# Editing a minibinder against an Rrf2 family regulator

The surface covered by this binder lies on an Rrf2 family transcriptional regulator. It is largely helical, with an arginine-rich stretch near the N-terminus beside a patch of proline, aromatic and charged side chains. All structures and binding effects described here were computed, and none was measured.

Target sequence: MRISRRAEYALRALLLIARDQEEKIHQIQELSERGNIPVKFLEQILLHLRNEGLLSSKRGVGGGYSLRKRPSDIAVLDIVELLDGPIAPLPCALERSADPCGCPDPLHCPLRPLMQQTREMIRDLFSSKTLQDLLDESRGEHALAFEI

Starting binder, 66 residues: SPLEEINARLERLMDSDELDEAAFERFFRAVRRLARRADPEEAAELWEYRDSARAFLEQEREARRN

A model of the two together, with the target as the first chain:
């Protein structure tokens, strides 16, 4: 199981925006350079995040993107599942198990309970971490003597 | 429109589980064909699509090398 490049780029961009929320509108060129994200992929990602209500945009000179939610209200899980869909180590881990898994007896598959448990463990971890938590952990790792 | 078509093709390249270099080559040819027939503003945007796809492809190649 692998988080997509799209989800990785989205998380990078959101963390850059969340890091300095004080009245700052973040331009695409800045985010592309600082996040090492190819600009046309970033454009698609930012538009998607705006359409989902996570970002606000402003057109014209001095325009760009800003967060519509506090970083403490945005879980990592929200972003990953928004962009990649439901997290599942195997398709049989999904609550809707209509997808073929190749198991001869899908109703009694011994792997399904393990895969479902694995999915829930990953979801629990990602839902327990917000963008603010990731920023705080990063700042703590590189902590300054005057941290609040 | 040509930009909408190229944007949709770029999205499919990004969403693919496997690196399909032939799909990137087809994308680059499509961009070149459209850019030759586009006005300067549209052509410049089409070239940005090409440059973004090149950067993405290089990142994917490096990641898959280990």
């Amino acid at each position: 199981m692998r988080i997509s490049r799209r989800a990785e780029y989205a998380l990078r961009a959101l963390l850059l925006i969340a890091r300095d929320q004080e009245e700052k509108i973040h331009q695409i060129q800045e985010l592309s350079e600082r996040g090492n994200i190819p600009v046309k992929f970033l454009e698609q990602i930012l538009l998607h995040l705006r359409n989902e209500g996570l970002l606000s945009s402003k057109r014209g000179v001095g325009g760009g993107y800003s967060l519509r939610k506090r970083p403490s209200d945005i879980a990592v899980l929200d972003i990953v599942e928004l962009l990649d869909g439901p997290i599942a180590p195997l398709p049989c881990a999904l609550e809707r198990s209509a997808d073929p898994c190749g198991c001869p007896d899908p109703l009694h598959c011994p792997l399904r309970p393990l895969m479902q448990q694995t999915r829930e463990m990953i979801r629990d971890l990602f839902s327990s971490k917000t963008l603010q938590d990731l920023l705080d952990e990063s700042r703590g790792e590189h902590a300054l003597a005057f941290e609040i | 429109s040509p930009l909408e078509e190229i944007n949709a093709r770029l999205e499919r390249l990004m969403d693919s589980d496997e690196l399909d270099e032939a799909a990137f080559e087809r994308f680059f040819r499509a961009v070149r064909r459209l850019a030759r027939r586009a006005d300067p503003e549209e052509a410049a945007e089409l070239w940005e699509y090409r440059d973004s796809a090149r950067a993405f492809l290089e990142q994917e190649r490096e990641a898959r090398r280990n």

The binder began with helices 1 and 3 against the target. On helix 1, N7 hydrogen-bonded to target Q44, L10 and M14 touched target F41, and D15 paired with target R6. On helix 3, E45 and E48 paired with target K40, S52 hydrogen-bonded to the backbone of target V39 and K40, and F56 lay against target R5, Y9 and F41.

Each candidate was made from the best design so far and compared with it. Edited positions always belong to the binder.

## D15->S and E45->W

With D15->S and E45->W, computed binding went down sharply. The candidate could not be placed reliably on the target. Both edits removed salt bridges, from D15 to target R6 and from E45 to target K40, and either loss, or the bulk of tryptophan, could have been responsible.

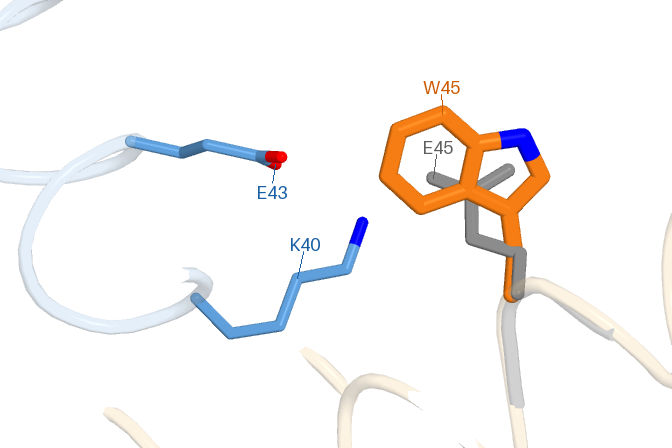
E45->W near target K40 and E43, with the candidate laid onto the earlier pose; old side chains are gray, new ones orange and target residues blue. Throughout, dashed lines are the polar contacts of just the one model drawn; the text goes by what most predictions agree on, which may be fewer bonds.

## A63->R

The A63->R candidate was predicted to bind more tightly. Alanine, on helix 3, had only grazed target R2 and R5. Arginine lay along R5 and reached target E8, forming a salt bridge that probably outweighed repulsion from target R5 and R12. Binder E11 also gained a salt bridge to target R6. The edit was carried forward.

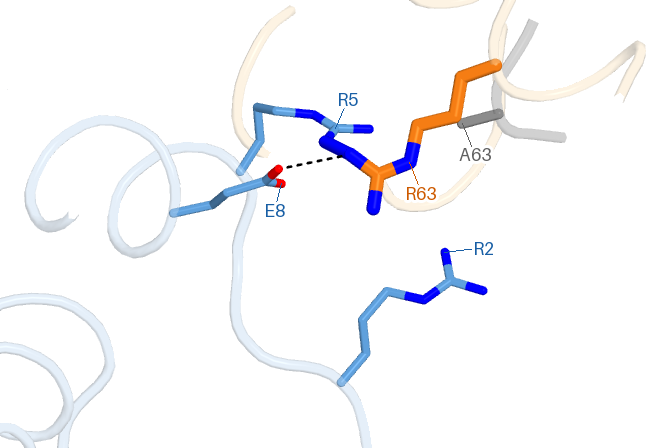
A63->R with target R2, R5 and E8.

## F56->L

After F56->L, the modelled interface deteriorated. Leucine touched the same target residues, R5, Y9 and F41, so the local contacts do not explain the result. Elsewhere, binder E11 lost target R6 and binder Q59 lost a hydrogen bond to target N36, perhaps through a small shift in fit.

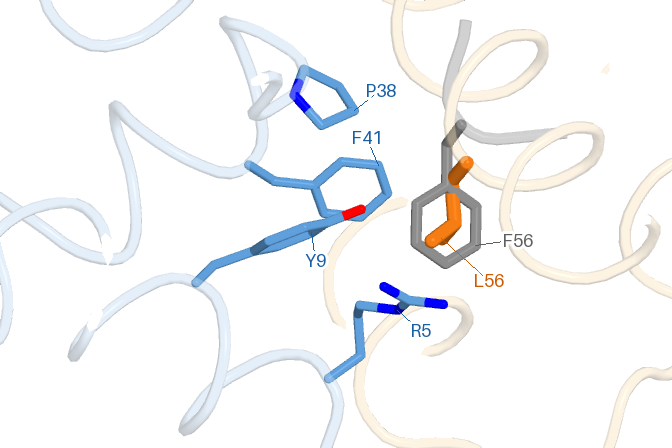
F56->L among target R5, Y9, P38 and F41.

## E60->D and R63->Y

Combining E60->D with R63->Y gave what was expected to be a weaker binder. Aspartate kept the salt bridge to target R5. Tyrosine hydrogen-bonded to target E8 and R12 but could not pair charges with E8. That is a plausible cost, although the edits were not separated and binder E11 again lost target R6.

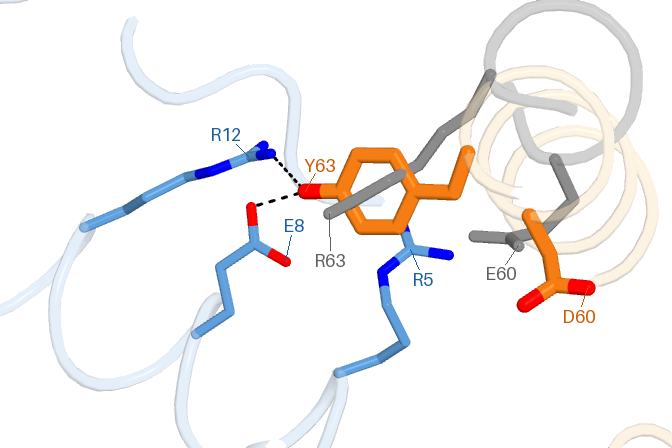
R63->Y and E60->D beside target R5, E8 and R12.

## N7->D and Q59->S

The pair N7->D and Q59->S was predicted to bind far more weakly. No dependable binding arrangement emerged. N7 had hydrogen-bonded to target Q44, and Q59 to target Y9 and N36. Aspartate lacks asparagine's side-chain donor, and serine lacks glutamine's reach, so either end of the interface may have suffered.

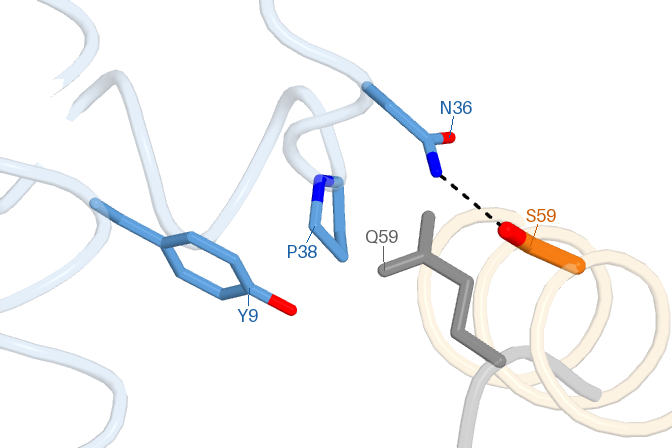
Q59->S with target Y9, N36 and P38.

## L10->Y and E11->D

Computed binding fell steeply with L10->Y and E11->D. The binder's position was again uncertain. Tyrosine may have been too large for leucine's place against target K40 and F41, and aspartate may have been too short to reach target R6 as glutamate had.

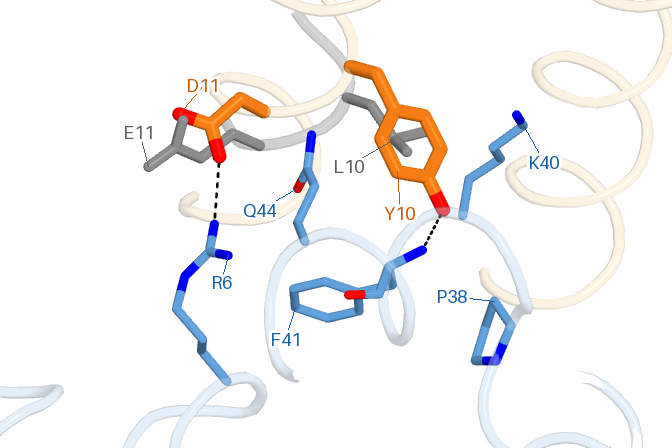
L10->Y and E11->D near target R6, P38, K40, F41 and Q44.

## E11->L

E11->L left computed binding about the same. Leucine gave up the salt bridge to target R6 and rested against target Q44, suggesting that this charge pair was replaceable. The edit was not kept.

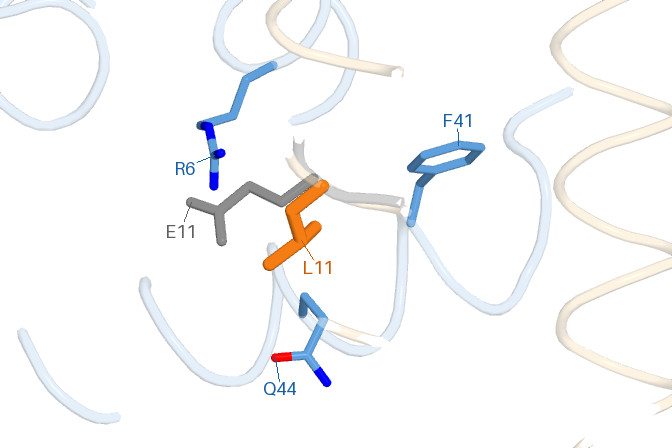
E11->L with target R6, F41 and Q44.

## L10->A and E11->W

With L10->A and E11->W, the modelled interface improved. Alanine still touched target F41, though no longer K40. Tryptophan spread across target R5, R6, Y9, F41 and I45 and hydrogen-bonded to Q44. Binder M14 and D15 gained hydrogen bonds to target R5, and binder D17 paired with target R2. A smaller residue 10 may have let helix 1 settle differently, but this candidate alone could not apportion the credit. Both edits were carried forward.

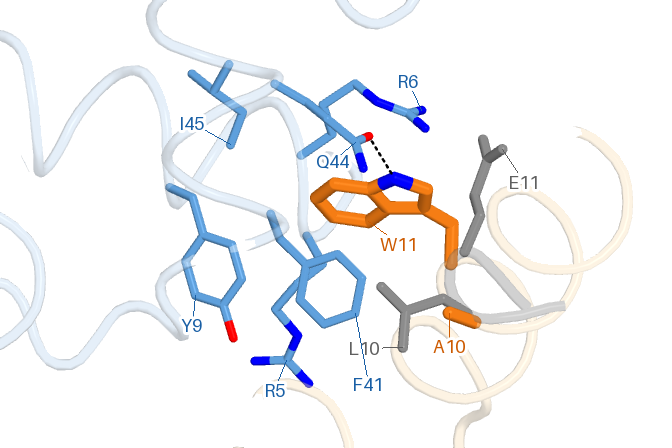
E11->W and L10->A with target R5, R6, Y9, F41, Q44 and I45, the old binder laid onto the new pose.

## D17->Y and E45->Q

The candidate bearing D17->Y and E45->Q was predicted to bind more weakly. In the binder's loop, tyrosine touched target R2 without aspartate's salt bridge. Glutamine 45 scarcely reached target K40. Each edit removed an acid facing a basic residue, which probably accounts for the decline.

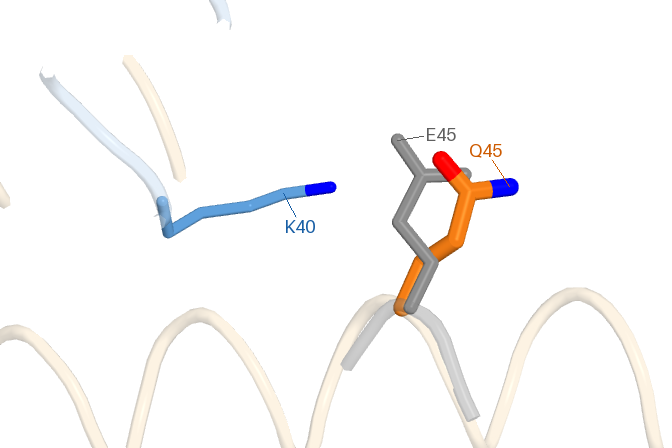
E45->Q beside target K40.

## W11->L

W11->L made little difference to predicted binding, and tryptophan stayed. Leucine touched only target Q44, while binder M14 picked up target R6 and Y9, perhaps compensating. Since the large ring was dispensable, the earlier gain probably owed more to L10->A.

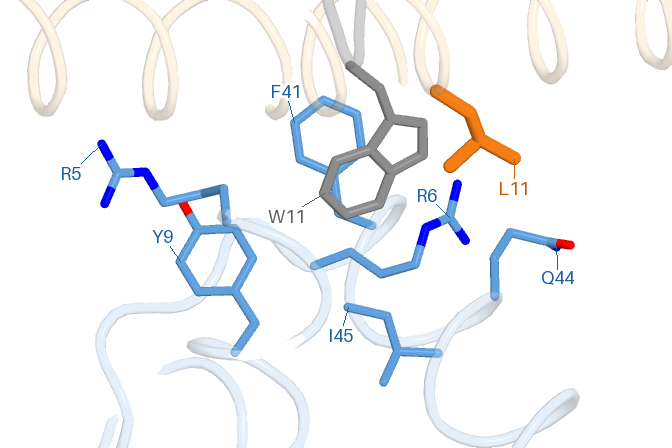
W11->L with target R5, R6, Y9, F41, Q44 and I45.

## S52->V

S52->V was expected to make a much weaker binder. Valine still touched target P38 and F41, but the hydrogen bonds to the backbone of target V39 and K40 disappeared. Backbone groups covered by a binder need a polar partner, which serine's hydroxyl can supply and valine cannot.

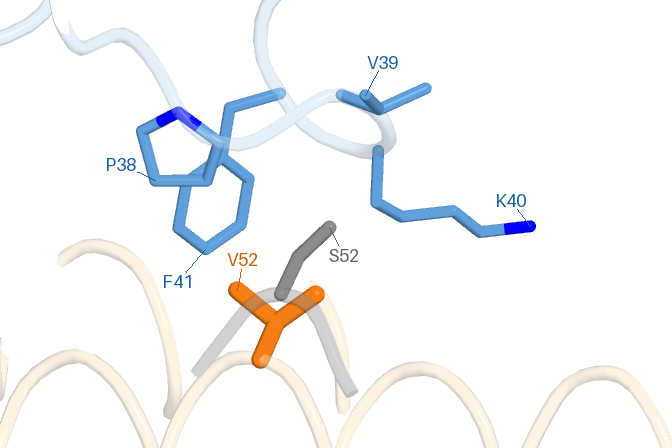
S52->V against target P38, V39, K40 and F41.

## N7->Q

Computed binding went down with N7->Q. Glutamine touched target Q44 but lost asparagine's hydrogen bond to it, and binder M14 lost its hydrogen bond to target R5. The longer side chain may have placed the same amide group less favorably.

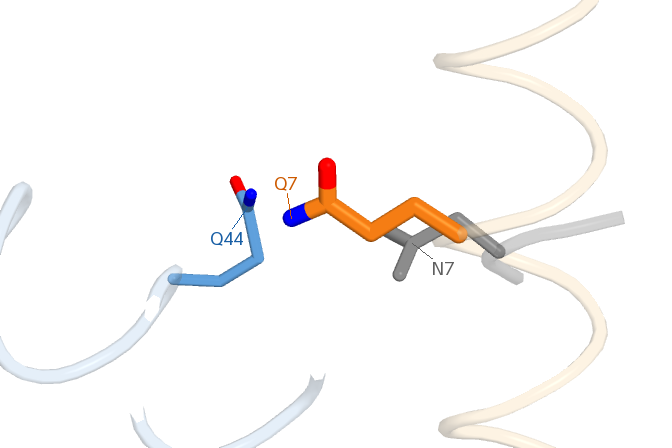
N7->Q beside target Q44.

## S52->Q and E60->L

The modelled interface deteriorated greatly with S52->Q and E60->L. Glutamine kept a hydrogen bond to the backbone of target V39, but lost the one to K40 and the contact with F41. E60 had by then only brushed target R5, and leucine found no lasting partner. Position 52 is the likelier cause, given the valine result, though it was not isolated here.

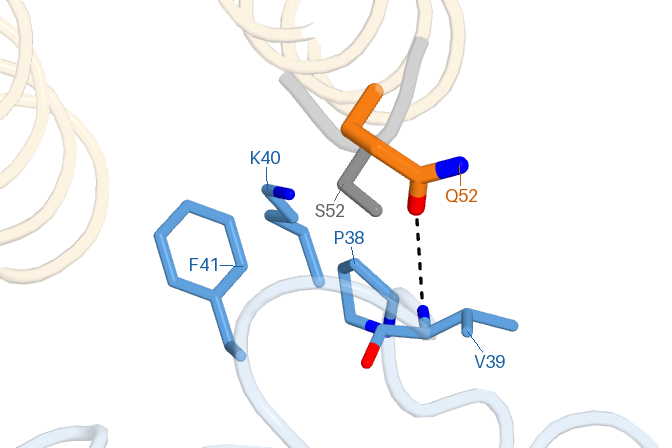
S52->Q against target P38, V39, K40 and F41.

## W11->L and F56->H

Together, W11->L and F56->H were predicted to weaken binding. Leucine 11 again touched only target Q44. F56, with tryptophan present, had contacted just target R5; histidine added Y9 and F41, including a hydrogen bond to Y9. As W11->L alone was neutral, histidine was the probable liability, perhaps too polar for this aromatic patch despite its added contacts.

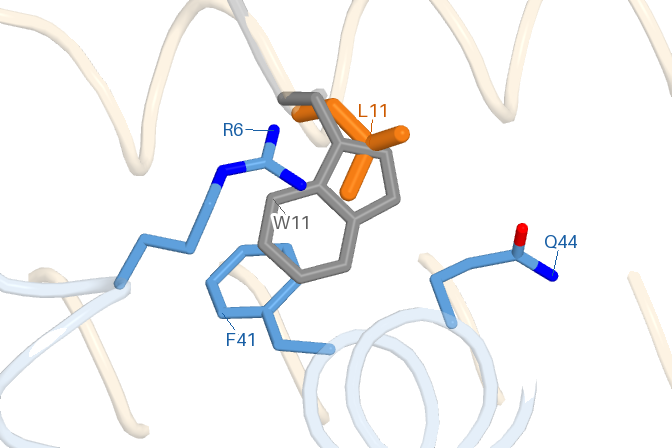
W11->L with target R6, F41 and Q44, the old binder laid onto the new pose.

## W11->F and F56->N

W11->F with F56->N sent computed binding far down. Phenylalanine 11 retained target R6, F41 and Q44 but lost R5, Y9 and I45. Asparagine 56 touched only target F41. A small polar residue may cover this patch poorly, although either edit could have contributed.

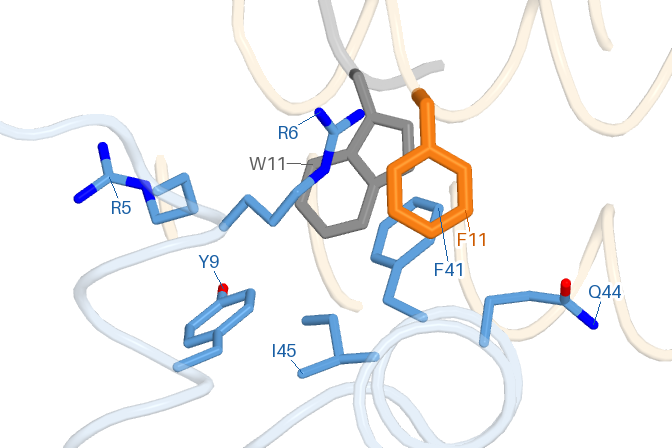
W11->F with target R5, R6, Y9, F41, Q44 and I45.

## W11->L and F56->L

The candidate with W11->L and F56->L was expected to be a stronger binder. Leucine 11 rested against target Q44, leucine 56 met target Y9 and F41, and binder M14 gained contacts with target R5 and R6. Both edits were carried forward.

Comparison with W11->L alone points to leucine 56 as the source of the gain, probably through a better nonpolar fit. Yet F56->L had lowered computed binding when the binder carried L10 and E11, so its value appears to depend on helix 1.

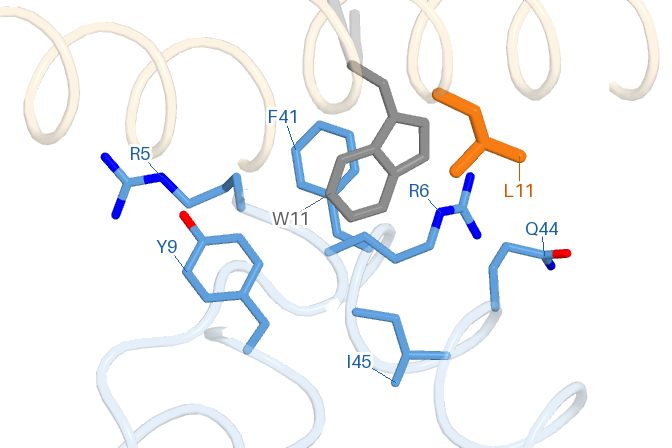
W11->L among target R5, R6, Y9, F41, Q44 and I45.

## A55->Q

After A55->Q, predicted binding was essentially unchanged. Glutamine touched target P38 just as alanine had, and its amide found no new partner. Alanine was retained.

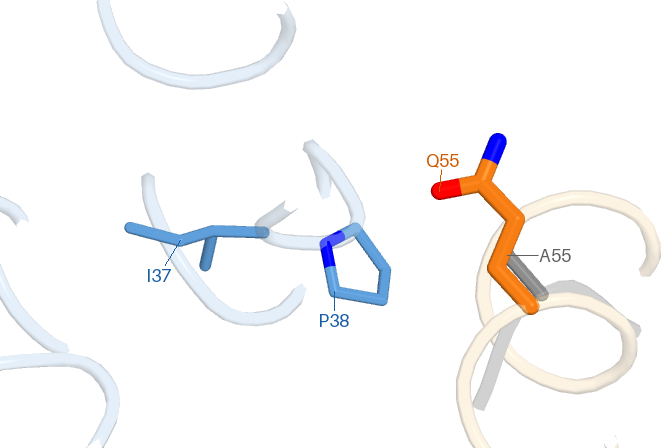
A55->Q near target I37 and P38.

## The resulting design

The best design overall carried L10->A, E11->L, F56->L and A63->R. It was predicted to bind far more tightly than the starting binder, with a confidently modelled interface.

Final sequence: SPLEEINARALRLMDSDELDEAAFERFFRAVRRLARRADPEEAAELWEYRDSARALLEQERERRRN

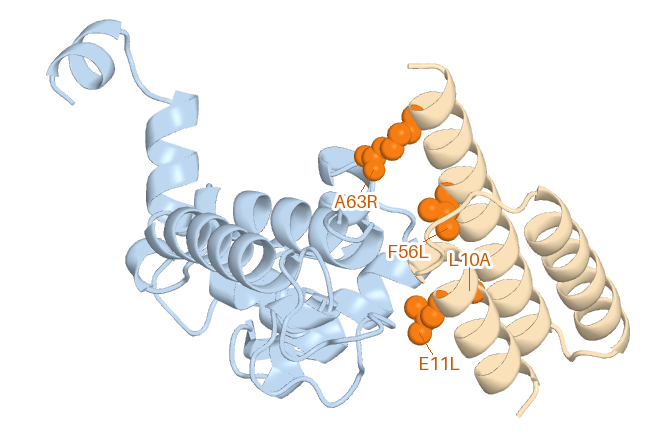
The whole final complex, with the target pale blue, the binder pale orange and side chains that differ from the start as orange spheres.

## What this target wants from a binder

The predictions favor nonpolar cover over target Y9 and F41, supplied by binder A10, M14 and L56. Leucine 56 was favored only alongside A10 and L11, and candidates with histidine or asparagine there fared worse. Position 11 was more tolerant, accepting leucine in place of either glutamate or tryptophan.

They also favor a small hydroxyl at binder position 52, facing the backbone of target V39 and K40, and asparagine at position 7 beside target Q44. Binder Q59, which reaches target Y9 and N36, appears worth keeping, though it was never edited alone.

Around this center, the predictions favor complementary charges: arginine 63 for target E8, and acids at binder positions 15, 45, 48 and 60 for target R6, K40 and R5. The evidence for the acids comes only from modelled contacts and paired edits. The changes to avoid are a larger or nonpolar residue at position 52, polar residues at 56, and stripping several salt bridges at once.